# Fitting an antibody to a FluMu N-terminal domain-containing protein

The surface this antibody covers has three parts: a helix with the loop that follows it, a loop and strand bearing arginines, and a stretch near the N-terminus. It belongs to a Mu-like prophage FluMu N-terminal domain-containing protein from Comamonas, and the sequence used may be just one domain. All structures and outcomes here are computed rather than measured, so real binding may differ.

Target sequence: MAQPRNNTKASAFRKPKEAEGKALRVVAKRDGFRRAGREWHGATVVPTSELDDQQYLQLTTDPMLDAILVDLPAESASDSKTE

The binder is an Fv, with heavy (HC) and light (LC) variable domains numbered sequentially along each chain.

Starting design: VH: QVQLQESGPGLVKPSETLSLTCTVSGGPIISDDYSWGWIRQPPGKGLEWIGSIYYLGVTVYNPSLKSRVTISVDTSKNQFSLKMNSMTAADTAVYYCARDDHGRIDDDGVFTGISFAYWGQGTLVTVSS VL: QSALTQPPSVSGAPGQRVAISCTGSSANTDNGVFIHWYQQLPRTAPKLLIYGGSKRPSGVPDRFSGSQSGTSASLVITGLQPEDEADYFCQSYDVSSQRYVFGTGTKVTVL

In silico complex, binder last:
């Protein structure tokens, strides 16, 4: 089955290479501010693999958000949990 | 649909403060999806962004103008305003208000923000004795 | 300081193709962000013509097309019409300074 190719109509933007394997630390200037399908509370760290290209662009250009790239914590990457 | 209209004096004396208001109709100013900008254009010249405001009061200003510009929002009147101090002849321009759809993704999944989709008609401000 | 450079003018006869370049002079190495285009007819407000590098808002004819590679972009008008005579501005956004940056502008003349 052929996969649809990227449509040039959709966007030229791609997440930067520096963002691969990283996370965004996001702090909203209003608690509960909604962007990229989420409500933002406190300082929240989101792996960039959970954001598509447009969500990444939206989060990094919004004047209501302070979003910076950070290293992905080893515990988050391992997905380890205690019972 | 949404319409923006600038209002204020067309003539300002040198060294005085310009005060302009943009009235938003056909849609709310209170929205998580929009930021509101002021842009100017000296006669025969290009466009210069002055600054923008989000409805809760978060502002960003053009660094070249920041020292003499204040943008504010009055959510009860569905308006936002520009004050620019210390006007000179070089500030003679058409002043526009505009909306940036910062919170939106179109039907094809493309981010529509960091651009100005809606503009007022503009108001000429002349700085003269 | 940083500017988007456009040719001051381009011209073409009705039915022809014209292209307008938009080139960043800044070493903006952040994310690539879109170049947008505005049409400004005489004595009117700018109108968003192309957003997201290549998307046309509702009501913009398909003879207008945009493309972008990095900080360089192009607006192409095919089938040039007399009503296309206007000024055209590109625009970008500088993420690090949160600043909207307009290009120097191009006057399109229809011969």
């Amino acid at each position: 089955m052929a996969q649809p190719r990227n449509n040039t109509k959709a966007s030229a933007f791609r997440k930067p290479k520096e963002a691969e394997g990283k996370a965004l630390r996001v702090v909203a200037k209003r608690d509960g501010f909604r962007r990229a399908g989420r409500e933002w509370h406190g300082a929240t760290v989101v792996p960039t693999s959970e954001l598509d290209d447009q969500q990444y662009l939206q989060l990094t250009t919004d004047p209501m958000l302070d979003a910076i790239l950070v290293d992905l914590p080893a515990e988050s990457a391992s997905d380890s949990k205690t019972e | 649909q949404v319409q923006l209209q600038e209002s204020g004096p067309g003539l300002v004396k040198p060294s005085e403060t310009l005060s302009l208001t943009c009235t938003v109709s056909g849609g709310p100013i209170i929205s998580d999806d929009y930021s509101w900008g002021w842009i100017r254009q000296p006669p025969g010249k290009g466009l210069e962004w002055i600054g923008s405001i989000y409805y809760l009061g978060v502002t960003v200003y053009n660094p070249s103008l920041k020292s003499r510009v204040t943008i504010s929002v009055d959510t009860s009147k569905n308006q936002f305003s520009l004050k620019m101090n210390s006007m000179t002849a070089a500030d003679t321009a058409v002043y526009y208000c505009a909306r940036d759809d910062h919170g939106r993704i179109d039907d094809d999944g493309v981010f529509t923000g960091i651009s100005f989709a809606y503009w007022g008609q503009g108001t000429l401000v002349t700085v003269s004795s | 300081q940083s500017a988007l450079t456009q040719p001051p003018s381009v011209s073409g006869a009705p039915g022809q193709r014209v292209a307008i370049s938009c080139t960043g002079s800044s070493a903006n190495t952040d994310n690539g962000v879109f170049i947008h285009w505005y049409q400004q007819l005489p004595r009117t407000a700018p109108k968003l013509l192309i957003y997201g590098g290549s998307k046309r808002p509702s009501g913009v004819p398909d003879r207008f097309s945009g493309s972008q590679s990095g900080t360089s972009a192009s607006l192409v008008i095919t089938g040039l019409q007399p009503e296309d005579e206007a000024d055209y501005f590109c625009q970008s956004y500088d993420v690090s300074s949160q600043r909207y940056v307009f290009g120097t502008g191009t006057k399109v003349t229809v011969l």

Each candidate makes one replacement in the baseline, the best design so far, and is compared with it.

## The helix and the N-terminal stretch

The predicted effect of HC Phe111Trp on binding is an improvement. In CDR-H3, phenylalanine packs against Leu57 and Gln58 of the target helix and makes a backbone hydrogen bond to target Gln54. Tryptophan keeps all of this and also packs against Gln54. Nearby, HC Gly109 gains a backbone hydrogen bond to Gln54, while HC Ile114 loses contact with target Thr61. The larger ring probably covers the helix more fully, and this candidate becomes the baseline.

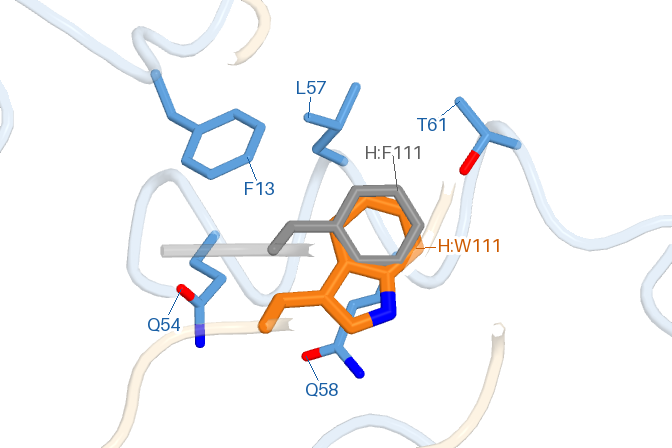
HC Phe111Trp beside target Gln54, Leu57 and Gln58, with the old side chain in gray, the new one in orange and target residues in blue. The close-ups each come from a single predicted structure, whose polar contacts are dashed; the text goes by what most predictions agree on, which may be fewer bonds.

LC Val95Tyr is expected to leave binding about as it is. This CDR-L3 valine rests on target Thr61. Tyrosine reaches further, adding target Phe13, Leu57 and Thr60, with a hydrogen bond to Thr60. The contacts do not explain why this brings no gain, and valine stays.

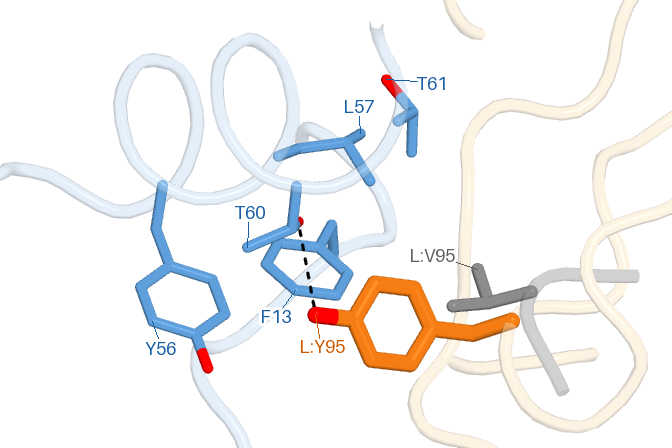
LC Val95Tyr with target Phe13, Leu57, Thr60 and Thr61.

With LC Asn31Gln, the antibody is predicted to bind about as strongly as the baseline. The CDR-L1 asparagine only grazes target Pro16, and the longer glutamine only grazes target Phe13 and Arg14. Trading one marginal contact for another seems to matter little, so the baseline stands.

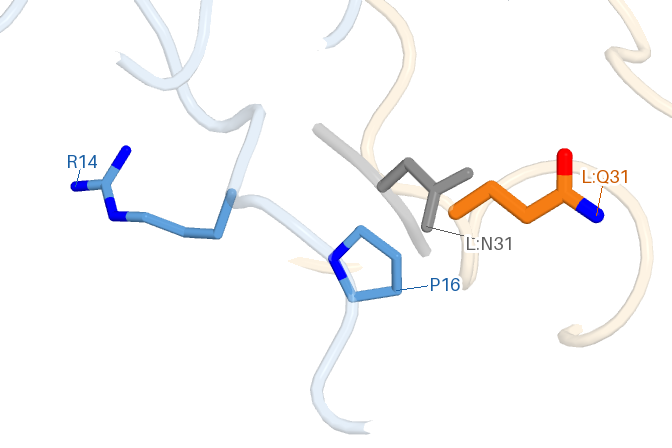
LC Asn31Gln near target Arg14 and Pro16.

The LC Tyr93Gln variant is computed to be less able to bind the target. The CDR-L3 tyrosine packs against target Thr61, which glutamine scarcely reaches. A broad, rigid ring likely covers the threonine's methyl group better than a flexible amide can. Tyrosine is retained.

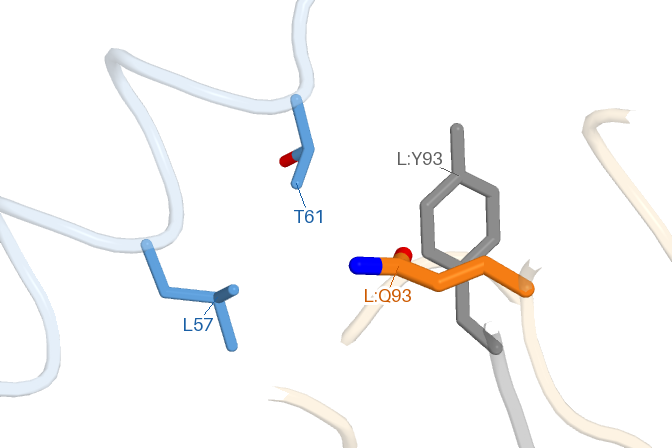
LC Tyr93Gln beside target Leu57 and Thr61.

For LC Val33Ile, the modelled effect on binding is neutral. Valine, in CDR-L1, lies against target Leu57, whereas isoleucine makes no consistent contact with the target. That packing appears dispensable, perhaps because HC Trp111 also covers Leu57. The baseline keeps valine.

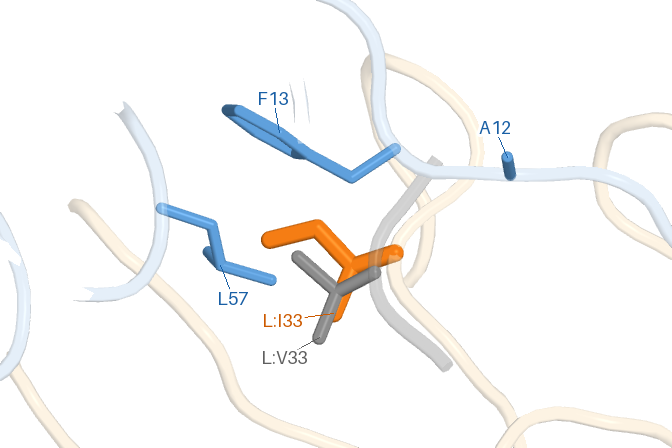
LC Val33Ile with target Ala12, Phe13 and Leu57.

## The heavy chain at either end of the helix

HC Tyr54Lys is expected to weaken binding sharply. The CDR-H2 tyrosine hydrogen-bonds to target Asp62 and packs against Pro63 and Met64 in the loop after the helix. Lysine keeps the packing and forms a salt bridge with Asp62, but it also brings a positive charge close to target Arg35. Repulsion and the loss of the ring plausibly outweigh the new ion pair, so tyrosine stays. A charge has to suit all of its neighbours, beyond the one it pairs with.

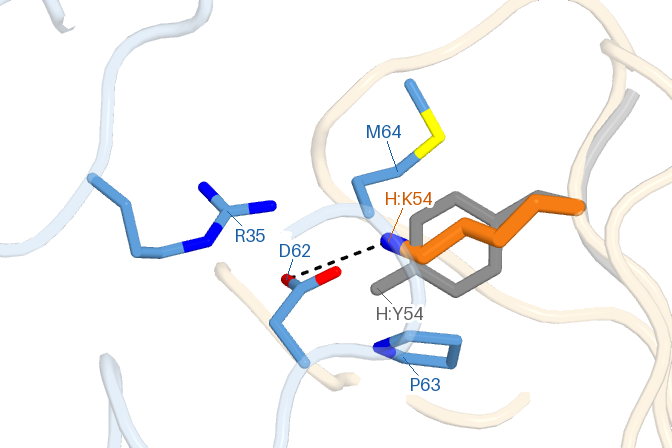
HC Tyr54Lys among target Arg35, Asp62, Pro63 and Met64.

If the baseline receives HC Val110Gln, it is predicted to bind less strongly. This CDR-H3 valine only brushes target Gln54, and glutamine forms a hydrogen bond to it. However, the antibody shifts on the target, HC Gly109 loses its backbone hydrogen bond to Gln54, and HC Trp111 no longer packs against that residue. The new bond seems to come at its neighbours' expense, and the replacement is dropped.

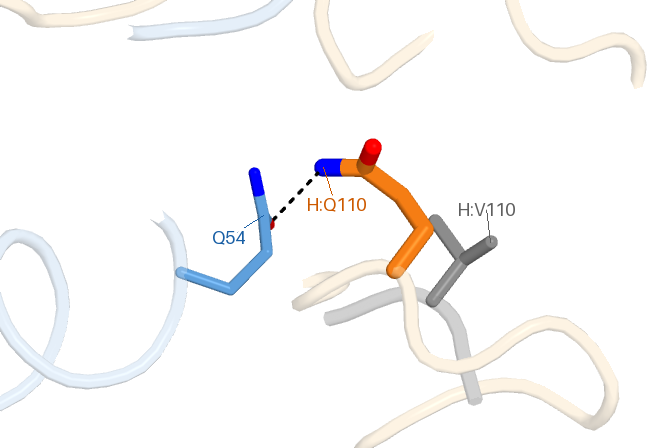
HC Val110Gln next to target Gln54.

The HC Val60Ala variant comes out of the prediction about as able to bind as the baseline. Both side chains pack against target Pro63 from CDR-H2, suggesting that a methyl group is enough here. With nothing gained, valine remains.

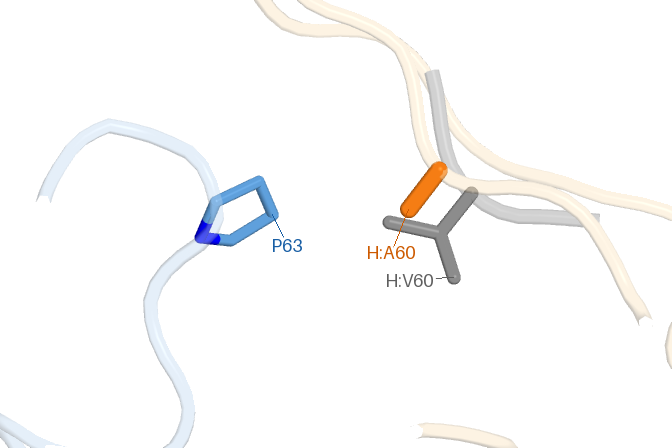
HC Val60Ala next to target Pro63.

The computed effect of HC Val110Glu is a reduction in binding. In place of valine's faint contact with target Gln54, glutamate forms a salt bridge with target Arg5, and the antibody again shifts. LC Gly32 gains a backbone hydrogen bond to target Ser11, and LC Gln68 packs against target Ala10. Meanwhile, both HC Gly109 and HC Trp111 lose their backbone hydrogen bonds to Gln54.

Both polar replacements thus loosen the modelled hold of CDR-H3 on Gln54. Valine is kept, and may matter more for the loop's shape than for anything it touches.

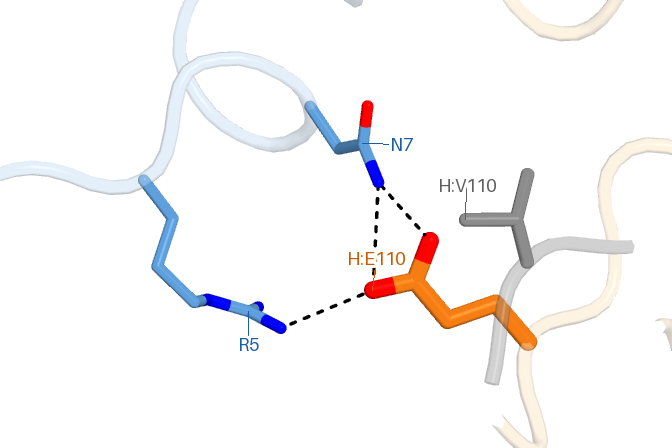
HC Val110Glu with target Arg5 and Asn7, the old binder laid onto the new pose.

## The first CDR of each chain

LC Asn31Tyr is expected to make little difference to binding. Where asparagine skims target Pro16, tyrosine skims target Ala12 and Arg14. Like glutamine before it, the ring finds no firm contact, which suggests a tolerant position at the rim of the interface. Asparagine stays.

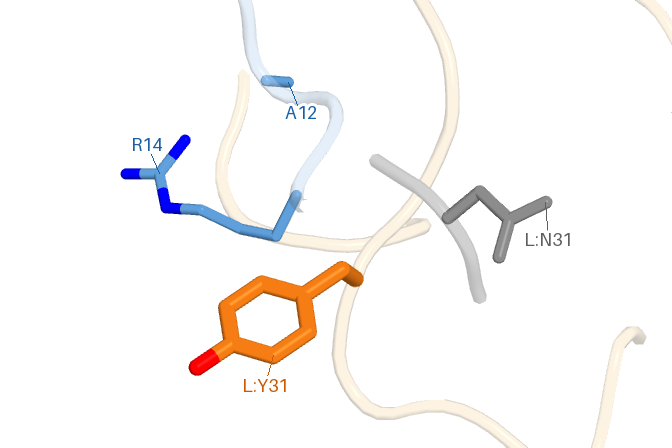
LC Asn31Tyr near target Ala12 and Arg14, the old binder laid onto the new pose.

With HC Asp32Arg, the antibody is predicted to bind far less strongly. The CDR-H1 aspartate forms a salt bridge with target Arg30, packs against target Phe33 and makes a backbone hydrogen bond to target Arg35. With arginine, no reliable bound arrangement emerges, so there are no new contacts to read. The likely cause is that a long, positive side chain now faces an already positive patch. Aspartate is retained.

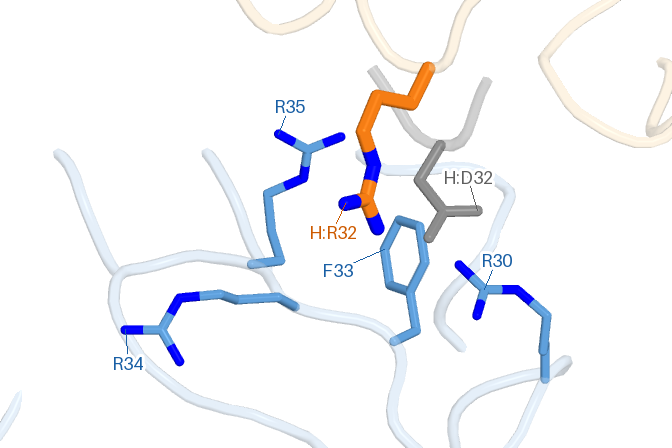
HC Asp32Arg with target Arg30, Phe33, Arg34 and Arg35.

The LC Phe34Ile variant is computed to be better able to bind the target. In the baseline, this CDR-L1 phenylalanine packs against target Ala12 and Phe13. Isoleucine keeps Phe13 and exchanges Ala12 for Leu57, so it touches both the N-terminal stretch and the helix. A compact, branched side chain may fit between these hydrophobic residues better than a flat ring. This candidate, which also carries HC Trp111, becomes the baseline.

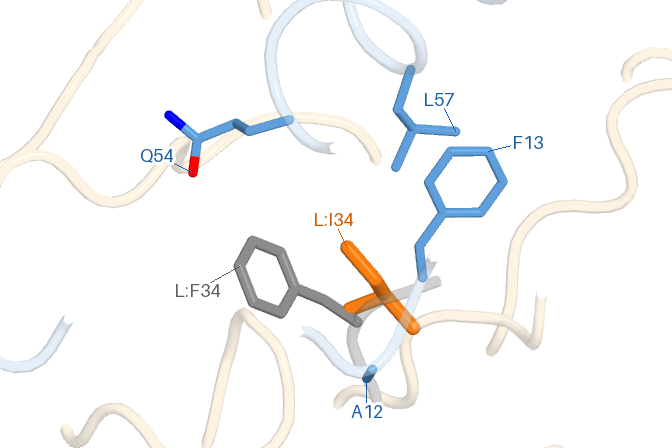
LC Phe34Ile with target Ala12, Phe13 and Leu57.

## CDR-H3 along the helix and its following loop

Judged against this baseline, the predicted effect of HC His102Gln is neutral. Histidine packs against target Asp62, and so does glutamine, a polar residue of similar reach. Elsewhere, HC Tyr54 gains contact with target Phe33 and loses Pro63, while LC Val95 loses target Thr61. These changes appear to balance out, and histidine stays.

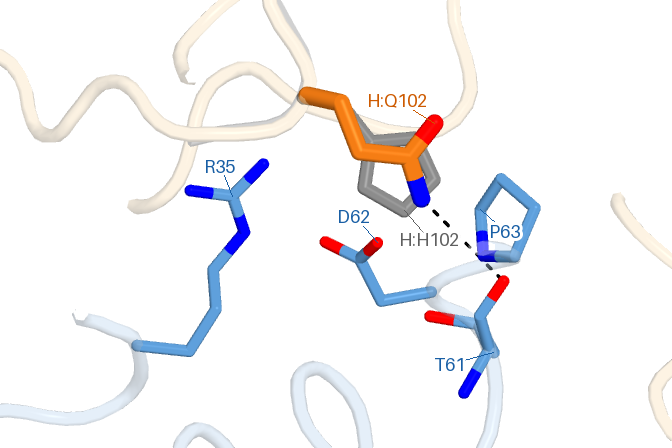
HC His102Gln with target Arg35, Thr61, Asp62 and Pro63.

HC Trp111Arg is expected to weaken binding greatly. Tryptophan lies across target Gln54, Leu57 and Gln58, with a backbone hydrogen bond to Gln54, whereas the arginine variant cannot be placed on the target with confidence. A flexible, charged side chain is probably a poor cover for an uncharged helix face centred on leucine. Phenylalanine and tryptophan both sit against this face, pointing to a preference for an aromatic ring. Tryptophan remains.

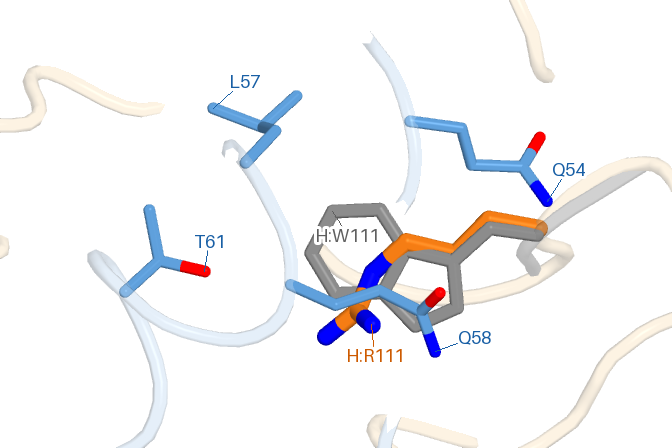
HC Trp111Arg with target Gln54, Leu57, Gln58 and Thr61, the variant laid onto the earlier design's pose.

If HC His102Gly is introduced, the antibody is predicted to bind much less strongly. Histidine's packing against target Asp62 disappears, and glycine makes no lasting target contact. LC Asn31 also loses its packing against target Pro16. Since glutamine is tolerated, the position seems to need a side chain to fill the space, though not necessarily a ring. Glycine may also make CDR-H3 too flexible. The baseline is unchanged.

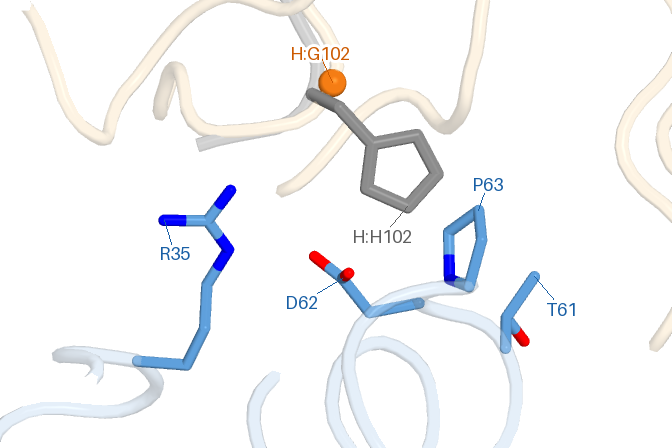
HC His102Gly with target Arg35, Thr61, Asp62 and Pro63.

## The interface as a whole

The best design overall carries HC Phe111Trp + LC Phe34Ile. It is predicted to bind better than the starting design, with moderate confidence in the modelled interface.

Final design: VH: QVQLQESGPGLVKPSETLSLTCTVSGGPIISDDYSWGWIRQPPGKGLEWIGSIYYLGVTVYNPSLKSRVTISVDTSKNQFSLKMNSMTAADTAVYYCARDDHGRIDDDGVWTGISFAYWGQGTLVTVSS VL: QSALTQPPSVSGAPGQRVAISCTGSSANTDNGVIIHWYQQLPRTAPKLLIYGGSKRPSGVPDRFSGSQSGTSASLVITGLQPEDEADYFCQSYDVSSQRYVFGTGTKVTVL

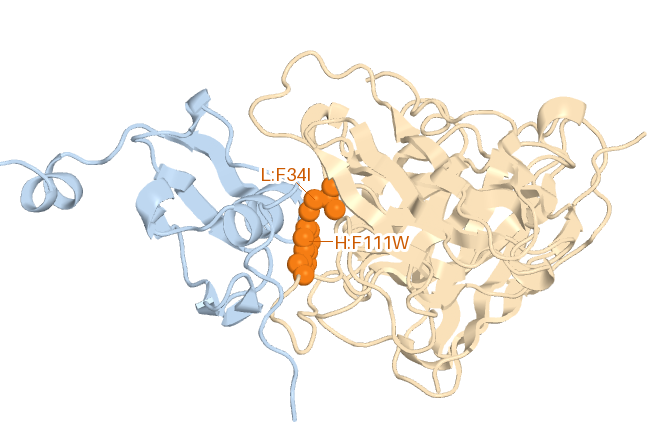
The whole final complex, with the target in pale blue, the binder in pale orange and the side chains that differ from the start as orange spheres.

Along the helix, the predictions favor aromatic and hydrophobic cover. That means tryptophan at HC 111 over target Gln54, Leu57 and Gln58, tyrosine at LC 93 against target Thr61, and isoleucine at LC 34 between target Phe13 and Leu57. They also favor valine at HC 110, which leaves the backbone hydrogen bonds from CDR-H3 to target Gln54 intact.

Beyond the helix, they favor aspartate at HC 32 opposite target Arg30, tyrosine at HC 54 against target Asp62, Pro63 and Met64, and histidine or glutamine at HC 102 beside Asp62. LC 31, 33 and 95 and HC 60 accept the replacements tried without a predicted gain.

The changes to avoid, by these predictions, are positive charge near target Arg30 and Arg35 or over the helix face, a flexible amide in place of the ring at LC 93, and glycine at HC 102. Polar side chains at HC 110 are also disfavored, as the new bonds they form come with a weaker modelled hold on the helix.